# Fitting an antibody Fv to a small helical carrier domain

A binder to a small helical protein has to bury exposed nonpolar side chains without stranding the polar groups among them. On the carrier domain-containing protein from Anaerobiospirillum thomasii, the site mixed methionine, phenylalanine and aliphatic residues with serines, threonines and a few acidic groups. All structures and effects on binding described here were computed, and none was tested by experiment.

Target sequence: MEIKNFISFLEDFLRSFCDDESIKLDENTTLSELPEWSSMALVSSLTTIQSNFNVVADLDKVYSAITVGDLYKAFQ

Starting Fv: VH: EVQLVESGGGLVQPGGSLRLSCAASGFTISDYFMHWVRQAPGKGLEWVASILVVLGITSYADSVKGRFTISADTSKNTAYLQMNSLRAEDTAVYYCARDWSPYYPVGGFYYWGQGTLVTVSS VL: DIQMTQSPSSLSASVGDRVTITCRASQSIGKQLAWYQQKPGKAPKLLIYSATKLQSGVPSRFSGSRSGTDFTLTISSLQPEDFATYYCQQLYDLPLTFGQGTKVEIK

Predicted starting complex, target first:
Amino acid sequence: MEIKNFISFLEDFLRSFCDDESIKLDENTTLSELPEWSSMALVSSLTTIQSNFNVVADLDKVYSAITVGDLYKAFQ
Amino acid sequence: EVQLVESGGGLVQPGGSLRLSCAASGFTISDYFMHWVRQAPGKGLEWVASILVVLGITSYADSVKGRFTISADTSKNTAYLQMNSLRAEDTAVYYCARDWSPYYPVGGFYYWGQGTLVTVSS
Amino acid sequence: DIQMTQSPSSLSASVGDRVTITCRASQSIGKQLAWYQQKPGKAPKLLIYSATKLQSGVPSRFSGSRSGTDFTLTISSLQPEDFATYYCQQLYDLPLTFGQGTKVEIK
């Protein structure tokens, strides 16, 4: 899974989840500063990312992630 | 064709235990959030617990933390609510429910079971 | 936890009336709000999801709207089958809290 494809996918997911096409992400974006980054957004994105990229999330790394880049590193 | 059927309710004394079952058909529970929602007689709806089966992620209302455990058995396509240290205030109809889809923004609980009554009384 | 404050707790109305029920979230929840109808002895029925979207098979007299953290369920012309209790629910953060309910009674 390439980081640019991950970021593009998460961006599209959040735009749909939030109904907001203006959302932009990069690897340095702080997750907690996203107004739509809720526990439901988090857990819904995990299942969607795992299915789309055929990867498995490391939940310890997911829950400790601060940035989008950190979240990317939680998948293998 | 989706169907949820709760069972396991009944009369139990305070401090007792019950295990509720939610048998699912028409879909595979591993792909979804499964929820328990309760309603005390004459009262409103209270969310109790959820499990996202594929990730094993669980969450509980503060009122039941440490006493109730949500789980799933994918081979039986069934979700469970183990209720320990029951109190009179746990008396309610217990519903299981499925979320709309984990792959699209949450749309609410579209499928519900018929409910099972739990009565906690001396 | 996100508190959902629903009002009124009950109302009396006649067939044909326009009915409005409100729900306020204690913080921003975006559009992650659902409305349910419940009749005695039955499980809740989903009416509105994503704050404004009508669930398939629900009559068009039901509508949902949002203004910031204030959400409204409107029944444009109340029918006999609409006398029920209505609940909102936020689906933004766990725990997935409900409003206290609004009982719509025949006048």
């Amino acid at each position: 899974m390439e980081i640019k494809n991950f970021i593009s996918f998460l961006e599209d997911f959040l735009r749909s989840f939030c109904d907001d096409e203006s959302i932009k992400l990069d690897e340095n974006t702080t997750l907690s500063e996203l107004p739509e980054w809720s526990s439901m957004a988090l857990v819904s994105s995990l299942t969607t990312i795992q299915s789309n990229f055929n990867v498995v999330a490391d939940l310890d790394k997911v829950y400790s992630a601060i940035t989008v880049g950190d979240l990317y590193k939680a998948f293998q | 064709e989706v169907q949820l059927v709760e069972s396991g309710g009944g009369l139990v004394q305070p401090g007792g235990s019950l295990r509720l079952s939610c048998a699912a058909s028409g879909f595979t529970i591993s792909d979804y959030f499964m929820h328990w929602v309760r309603q005390a007689p004459g009262k409103g709806l209270e969310w109790v617990a959820s499990i996202l089966v594929v990730l094993g992620i669980t969450s509980y209302a503060d009122s039941v933390k440490g006493r109730f455990t949500i789980s799933a058995d994918t081979s039986k396509n069934t979700a469970y609510l183990q209720m320990n240290s029951l109190r009179a205030e746990d008396t309610a109809v217990y519903y299981c429910a499925r979320d709309w889809s984990p792959y699209y923004p949450v749309g609410g609980f579209y499928y519900w079971g018929q409910g099972t009554l739990v009565t906690v009384s001396s | 936890d996100i508190q959902m404050t629903q009002s009124p707790s009950s109302l009396s109305a006649s067939v044909g009336d326009r009915v409005t029920i409100t729900c306020r979230a204690s913080q921003s929840i975006g559009k992650q709000l659902a409305w349910y109808q419940q009749k005695p002895g039955k499980a809740p029925k989903l009416l509105i999801y994503s704050a404004t979207k009508l669930q398939s098979g629900v009559p068009s007299r039901f509508s949902g709207s949002r203004s910031g953290t204030d959400f409204t369920l409107t029944i444009s012309s109340l029918q006999p089958e609409d006398f029920a209790t209505y609940y909102c629910q936020q689906l933004y953060d766990l725990p997935l809290t409900f409003g206290q309910g609004t009982k719509v009674e025949i006048k």

Numbering runs sequentially along each chain, without an antibody numbering scheme. Antibody residues carry the label VH or VL, and residues without it belong to the target. Each candidate was compared with the reference, the best design up to that point, which at first was the starting Fv.

## The surface around Met40 and Val43

The first candidate combined VH Tyr104→Lys with VL Leu94→Met. The tyrosine had only grazed Ser16, while the leucine lay against Met40 and hydrogen-bonded to Ser39 through its backbone. Predicted binding was on a par with the reference, which was retained. The methionine reproduced the leucine's interactions and the lysine just brushed Thr48, so little changed at the interface.

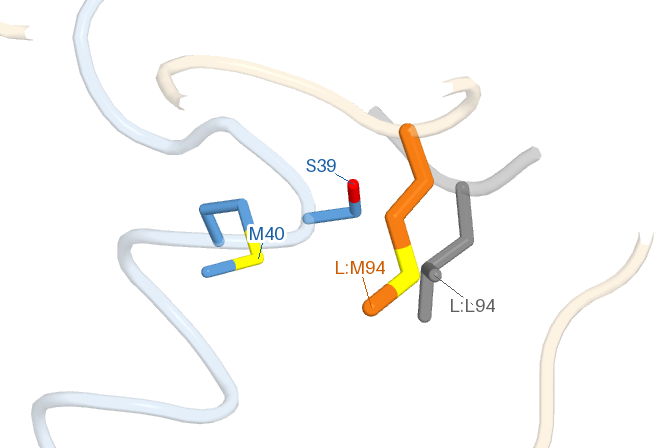
VL Leu94→Met is shown beside Ser39 and Met40, with the old side chain in gray, the new one in orange and target residues in blue. The close-ups each come from a single predicted structure, whose polar contacts are dashed; the text counts only contacts that most of the models share.

Next came VH Ile57→Val and VL Lys31→Tyr. The isoleucine had rested on Val43 and Leu59, and the lysine on Asp19. Modeled binding worsened. No reliable pose emerged, so the new contacts were unknown. Shortening a nonpolar side chain and removing a positive charge near an aspartate were both plausible costs.

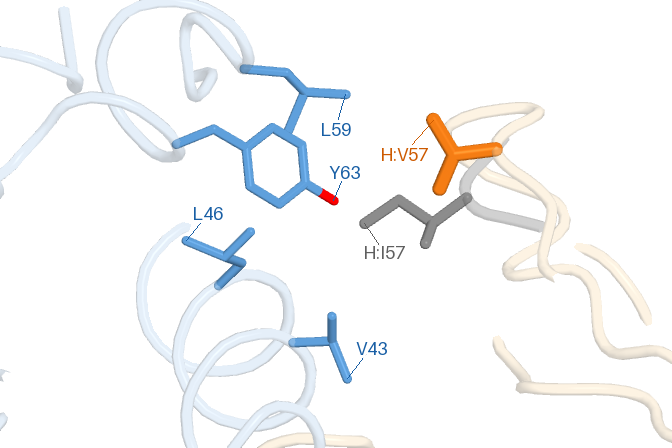
VH Ile57→Val, laid onto the reference pose, is shown with Val43, Leu46, Leu59 and Tyr63.

VH Phe33→Ile and VH Leu52→Phe altered a residue covering Met40 and Val43 and another touching Thr47. The pair was predicted to leave binding about the same and was not adopted. VH Ile33 made only glancing contact with Ser44, but VH Phe52 took over Met40 and Val43. One mutation apparently compensated for the other.

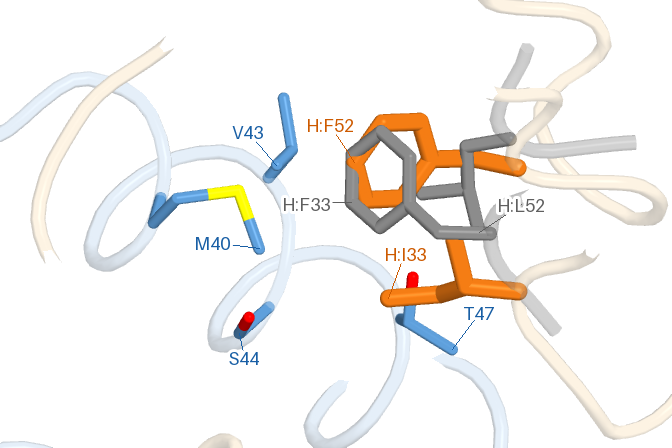
VH Leu52→Phe and VH Phe33→Ile are shown with Met40, Val43, Ser44 and Thr47.

## The rim of the site and the VL loops

Neither residue replaced in VH Trp100→Arg and VL Gly30→Ala had been in steady contact with the target. The calculation gave a gain in binding, and this candidate became the reference. The added methyl group of VL Ala30 settled against Cys18, while VH Arg100 still made no lasting contact. That small nonpolar addition may have helped, although an indirect effect of the arginine could not be excluded.

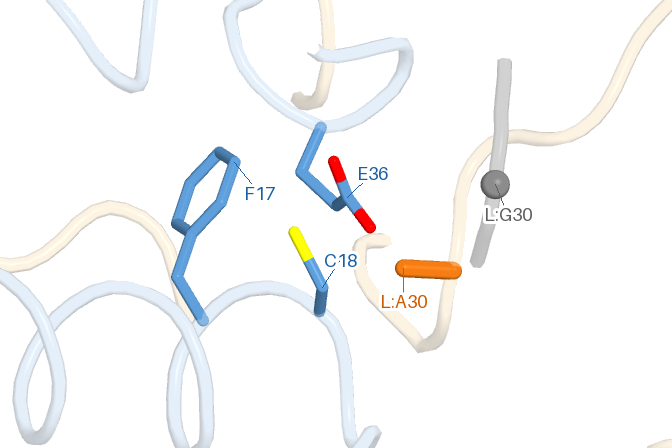
VL Gly30→Ala is shown near Phe17, Cys18 and Glu36.

VH Leu55→Thr and VL Leu96→Val shortened a leucine lying on Leu46 and Leu59 and another lying on Met40. Predicted binding declined, and the complex could not be modeled with confidence. Both replacements branch at the β-carbon and reach less far than leucine, so either might have left nonpolar surface uncovered.

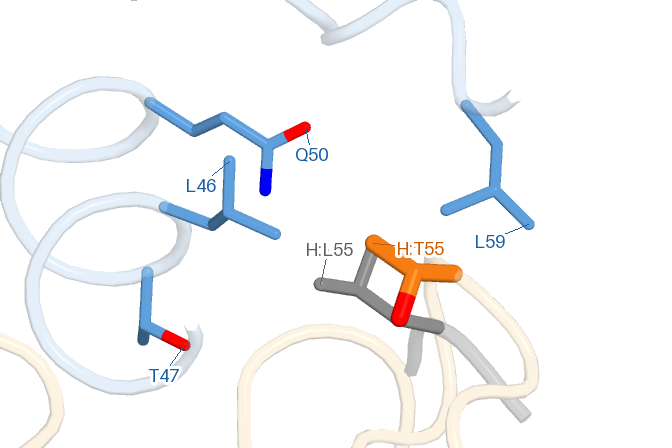
VH Leu55→Thr is shown with Leu46, Thr47, Gln50 and Leu59.

VL Tyr92→Leu and VL Asp93→Glu changed adjacent CDR-L3 residues. The tyrosine had contacted Phe17 and Ser38, hydrogen-bonded to the Pro35 backbone, and used its own backbone to bond with Ser38 and Met40. The aspartate had leaned on Ser38 and hydrogen-bonded to both the side chain and backbone of Ser39. This candidate was predicted to bind more weakly.

The leucine preserved everything but the Pro35 bond, whereas the glutamate lost the bonds to Ser39, perhaps because its extra methylene misplaced the carboxylate. Elsewhere, the salt bridge to Asp19 passed from VL Arg66 to VL Lys31.

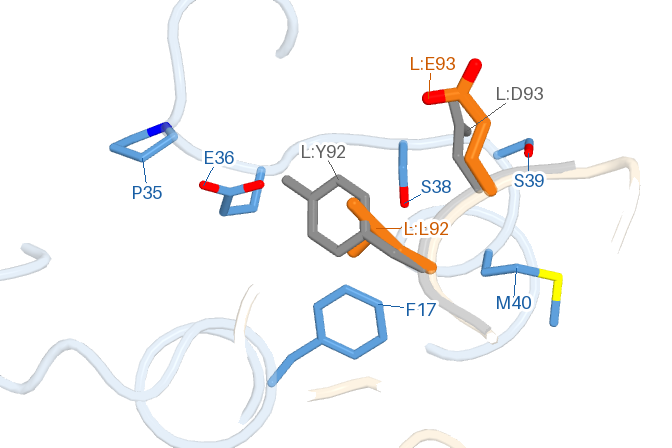
VL Tyr92→Leu and VL Asp93→Glu are shown with Phe17, Pro35, Ser38, Ser39 and Met40.

## CDR-L3 and CDR-H3

VH Phe33→Leu and VL Leu94→Phe traded aromatic and aliphatic character between the chains. The old phenylalanine had covered Met40 and Val43, and the old leucine Ser39 and Met40. The modeled result was a gain over the reference, and both mutations were carried forward.

Each new residue kept its predecessor's partners, and VH Leu55 shifted from Leu59 to Ala57, while VH Ile57 left Val43 and VH Pro105 left Ser44. These contacts did not readily explain the gain. The redistributed bulk may simply have fitted better around Met40.

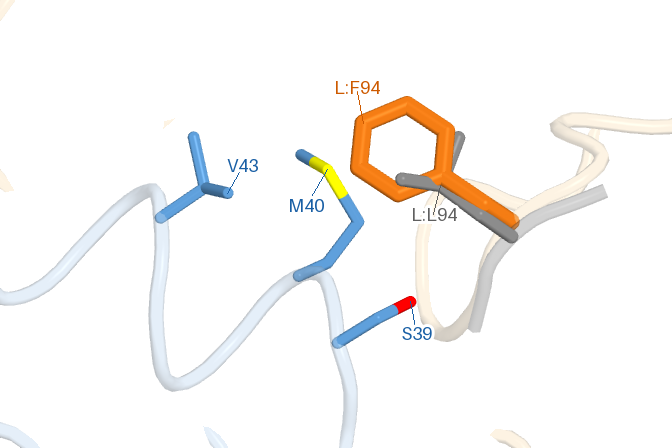
VL Leu94→Phe is shown with Ser39, Met40 and Val43.

VH Tyr104→His was paired with the reversion VL Phe94→Leu. By now the tyrosine lay against Phe13, Ser16 and Thr48, with a backbone hydrogen bond to Thr48, and the phenylalanine covered Ser39 and Met40. Computed binding worsened. The leucine kept the same partners, but the histidine had no steady contact and VH Leu33 slipped off Met40. The smaller, more polar imidazole probably suited the Phe13 surface poorly, though the reversion may also have contributed.

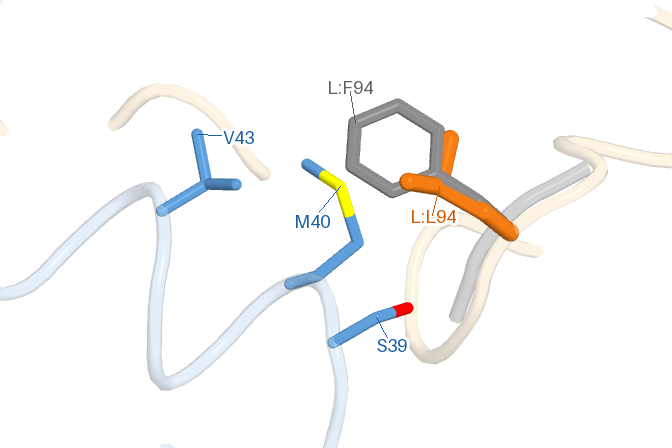
VL Phe94→Leu is shown with Ser39, Met40 and Val43.

VH Pro105→Gly replaced a proline with no persistent contact, and the accompanying VL Phe94→Val removed the ring from Ser39 and Met40. The models predicted weaker binding. Valine kept only the backbone bond to Ser39, and glycine skimmed the surface near Phe17 and Ser44. VH Leu33 and VL Tyr92 also lost interactions with Met40. Valine was probably too short, and glycine may have loosened CDR-H3.

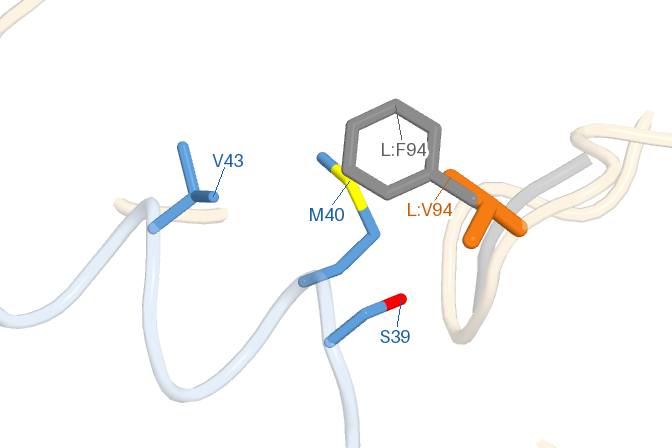
VL Phe94→Val is shown with Ser39, Met40 and Val43.

VH Tyr104→Phe and VL Phe94→Tyr removed a hydroxyl from the ring on Phe13, Ser16 and Thr48 and added one to the ring on Ser39 and Met40. The prediction was parity, so the reference stood. VH Phe104 lay against Phe13 and Phe17, without the Thr48 bond, and VL Tyr94 kept the existing contacts. VH Val106 replaced VH Leu33 on Met40. At both positions the ring appeared to matter more than the hydroxyl.

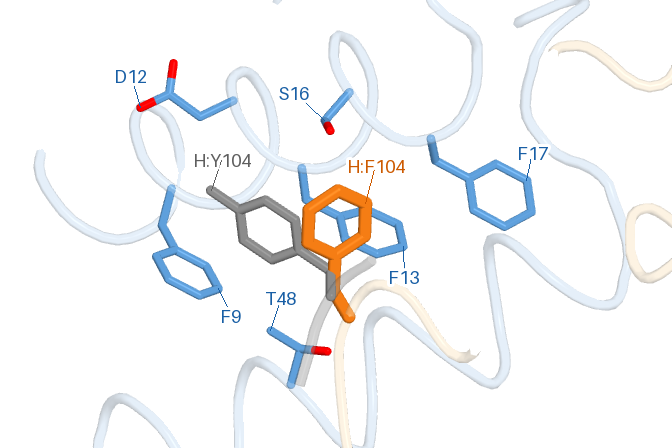
VH Tyr104→Phe is shown with Phe9, Asp12, Phe13, Ser16, Phe17 and Thr48.

The next candidate carried VH Pro102→Gly and VL Leu96→Phe. The proline's backbone had hydrogen-bonded to Thr47, and the leucine had touched Met40. Predicted binding fell sharply, and no dependable pose was found. Glycine could have freed a backbone that proline held in place, or phenylalanine could have crowded Met40, but neither explanation could be checked.

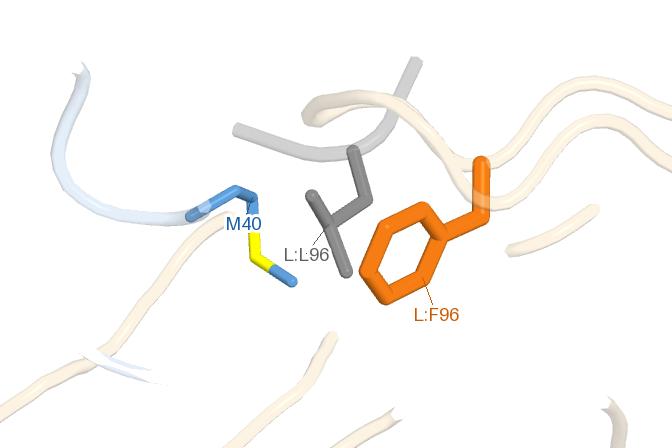
VL Leu96→Phe is shown with Met40.

VH Tyr103→Phe altered a residue resting on Ser51, while VL Phe94→Arg put a charge in place of the ring on Ser39 and Met40. Binding was predicted to weaken greatly. VH Phe103 stayed on Ser51 and added a backbone bond to Thr48, and the arginine gained a hydrogen bond to Ser39 while still touching Met40. However, VH Leu33 and VL Tyr92 lost their interactions with Met40, although VH Val106 reached it. The likelier cost was a guanidinium group, which is expensive to strip of water, beside a nonpolar side chain.

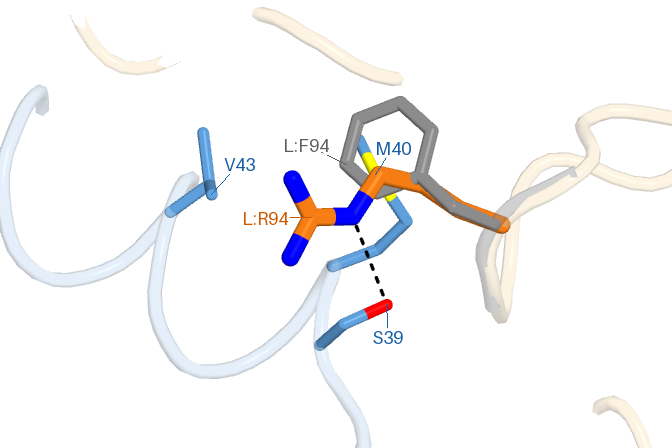
VL Phe94→Arg is shown with Ser39, Met40 and Val43.

## The VH loops along the helix from Val43 to Ser51

VH Ile29→Leu changed a residue with no steady target contact, and VH Val54→Ser changed one that only brushed Gln50 and Val56. The calculation showed a large gain, making this candidate the reference.

The serine hydrogen-bonded to Gln50, plausibly because a hydroxyl suited the glutamine amide better than valine's methyl groups had. VH Pro102 gained contact with Ser51 and a backbone-to-backbone bond with Thr48, while VH Leu55 left Leu46. VH Leu29 remained away from the target, but it might have influenced the shape of the loops.

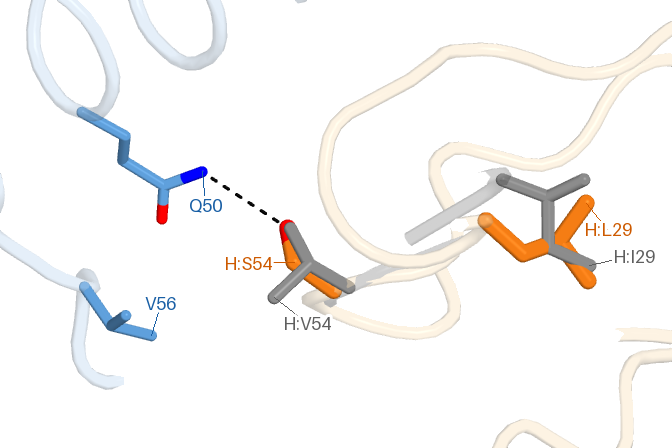
VH Val54→Ser and VH Ile29→Leu are shown with Gln50 and Val56.

The reversion VH Leu33→Phe came with VL Leu91→Met. The VH leucine had covered Met40 and Val43, whereas the VL leucine barely reached Phe17 and Met40. Modeled binding worsened markedly. The methionine remained peripheral, and the phenylalanine held only Val43. CDR-H2 contacts also rearranged, and VH Ser54 lost its bond to Gln50. In this setting the larger ring may have displaced the neighboring loop, although its effect was not isolated.

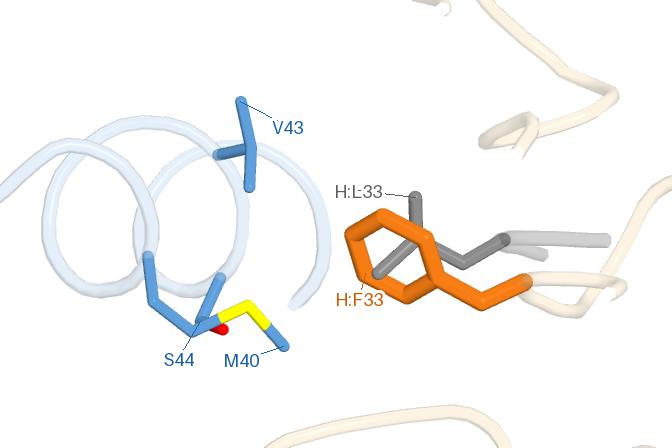
VH Leu33→Phe is shown with Met40, Val43 and Ser44.

VH Ile57→Val was then combined with VH Tyr103→Glu, changing residues that rested on Leu59 and Ser51, respectively. The pair was predicted to weaken binding. Valine still reached Leu59, but glutamate only grazed Thr48 and Ser51, and its neighbor VH Tyr104 lost Ser16 and Phe17. Exchanging the ring for a charge probably unsettled CDR-H3. The valine could not be cleared, however, since its earlier appearance had also accompanied a predicted loss.

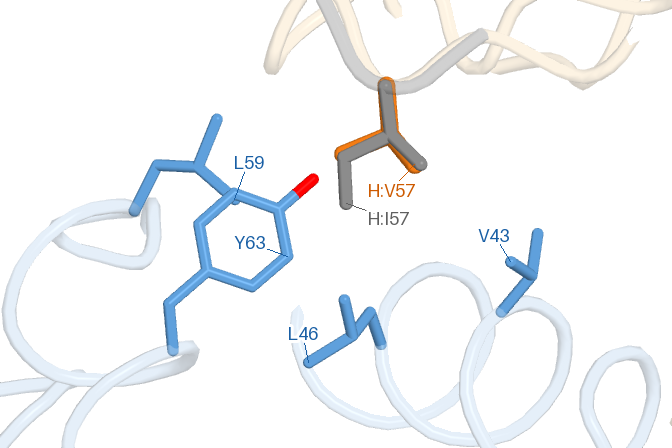
VH Ile57→Val is shown with Val43, Leu46, Leu59 and Tyr63.

VH Leu52→Phe was paired with VL Gln32→Phe. The leucine had lain on Leu46 and Thr47, and the glutamine had both touched Phe17 and hydrogen-bonded to its backbone. The computed result was a large loss relative to the reference.

Both rings kept the packing contacts, but VL Phe32 could not form the hydrogen bond. CDR-H3 shifted too, gaining contacts through VH Pro105 and VH Val106 but losing the VH Pro102 bond to Thr48 and the contacts of VH Tyr104 with Phe13 and Ser16. Because VH Phe52 had been tolerated earlier, albeit beside the smaller VH Ile33, the missing glutamine was a reasonable but unproven explanation.

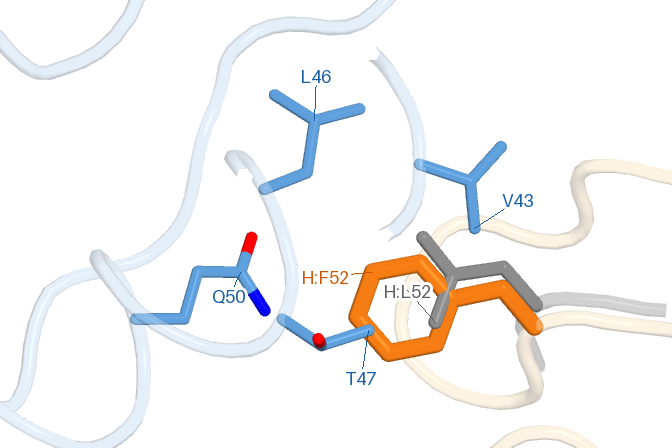
VH Leu52→Phe is shown with Val43, Leu46, Thr47 and Gln50.

## The interface as a whole

The best design was the candidate that introduced VH Ile29→Leu and VH Val54→Ser. It also carried VH Phe33→Leu, VH Trp100→Arg, VL Gly30→Ala and VL Leu94→Phe. Its interface was modeled with confidence, and it was predicted to bind far better than the starting Fv.

Final Fv: VH: EVQLVESGGGLVQPGGSLRLSCAASGFTLSDYLMHWVRQAPGKGLEWVASILVSLGITSYADSVKGRFTISADTSKNTAYLQMNSLRAEDTAVYYCARDRSPYYPVGGFYYWGQGTLVTVSS VL: DIQMTQSPSSLSASVGDRVTITCRASQSIAKQLAWYQQKPGKAPKLLIYSATKLQSGVPSRFSGSRSGTDFTLTISSLQPEDFATYYCQQLYDFPLTFGQGTKVEIK

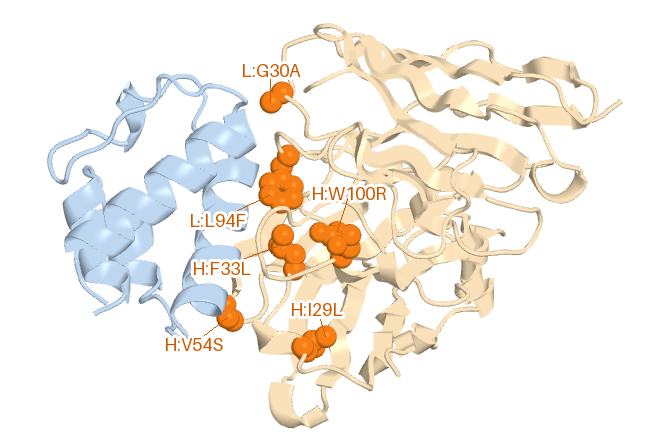
The final complex is shown with the target in pale blue, the binder in pale orange and the side chains that differ from the start as orange spheres.

Because mutations came in pairs, the preferences at single positions remained inferences. The predictions favored nonpolar cover for Met40 and Val43, with leucine at VH 33, an aromatic ring at VL 94 and VL Leu96 beside Met40. They also favored aromatic residues at VH 104, against Phe13 and Phe17, and at VH 103, on Ser51. Aliphatic residues at VH 52, 55 and 57 covered Leu46, Ala57 and Leu59, and VL Ala30 met Cys18.

Around this packing, the models favored well-placed polar partners: VH Ser54 for Gln50, VL Asp93 for Ser39, VL Gln32 for the Phe17 backbone, and VL Lys31 and VL Arg66 for Asp19. The backbones of VL Tyr92 and VH Pro102 bonded to Ser38 and Thr48. The changes to avoid, by these predictions, were a charge at VL 94 or VH 103, short β-branched replacements at nonpolar contacts, glycine in place of the CDR-H3 prolines, extra bulk at VH 33 or VL 96, and the loss of side-chain hydrogen bonds to Ser39 or the Phe17 backbone.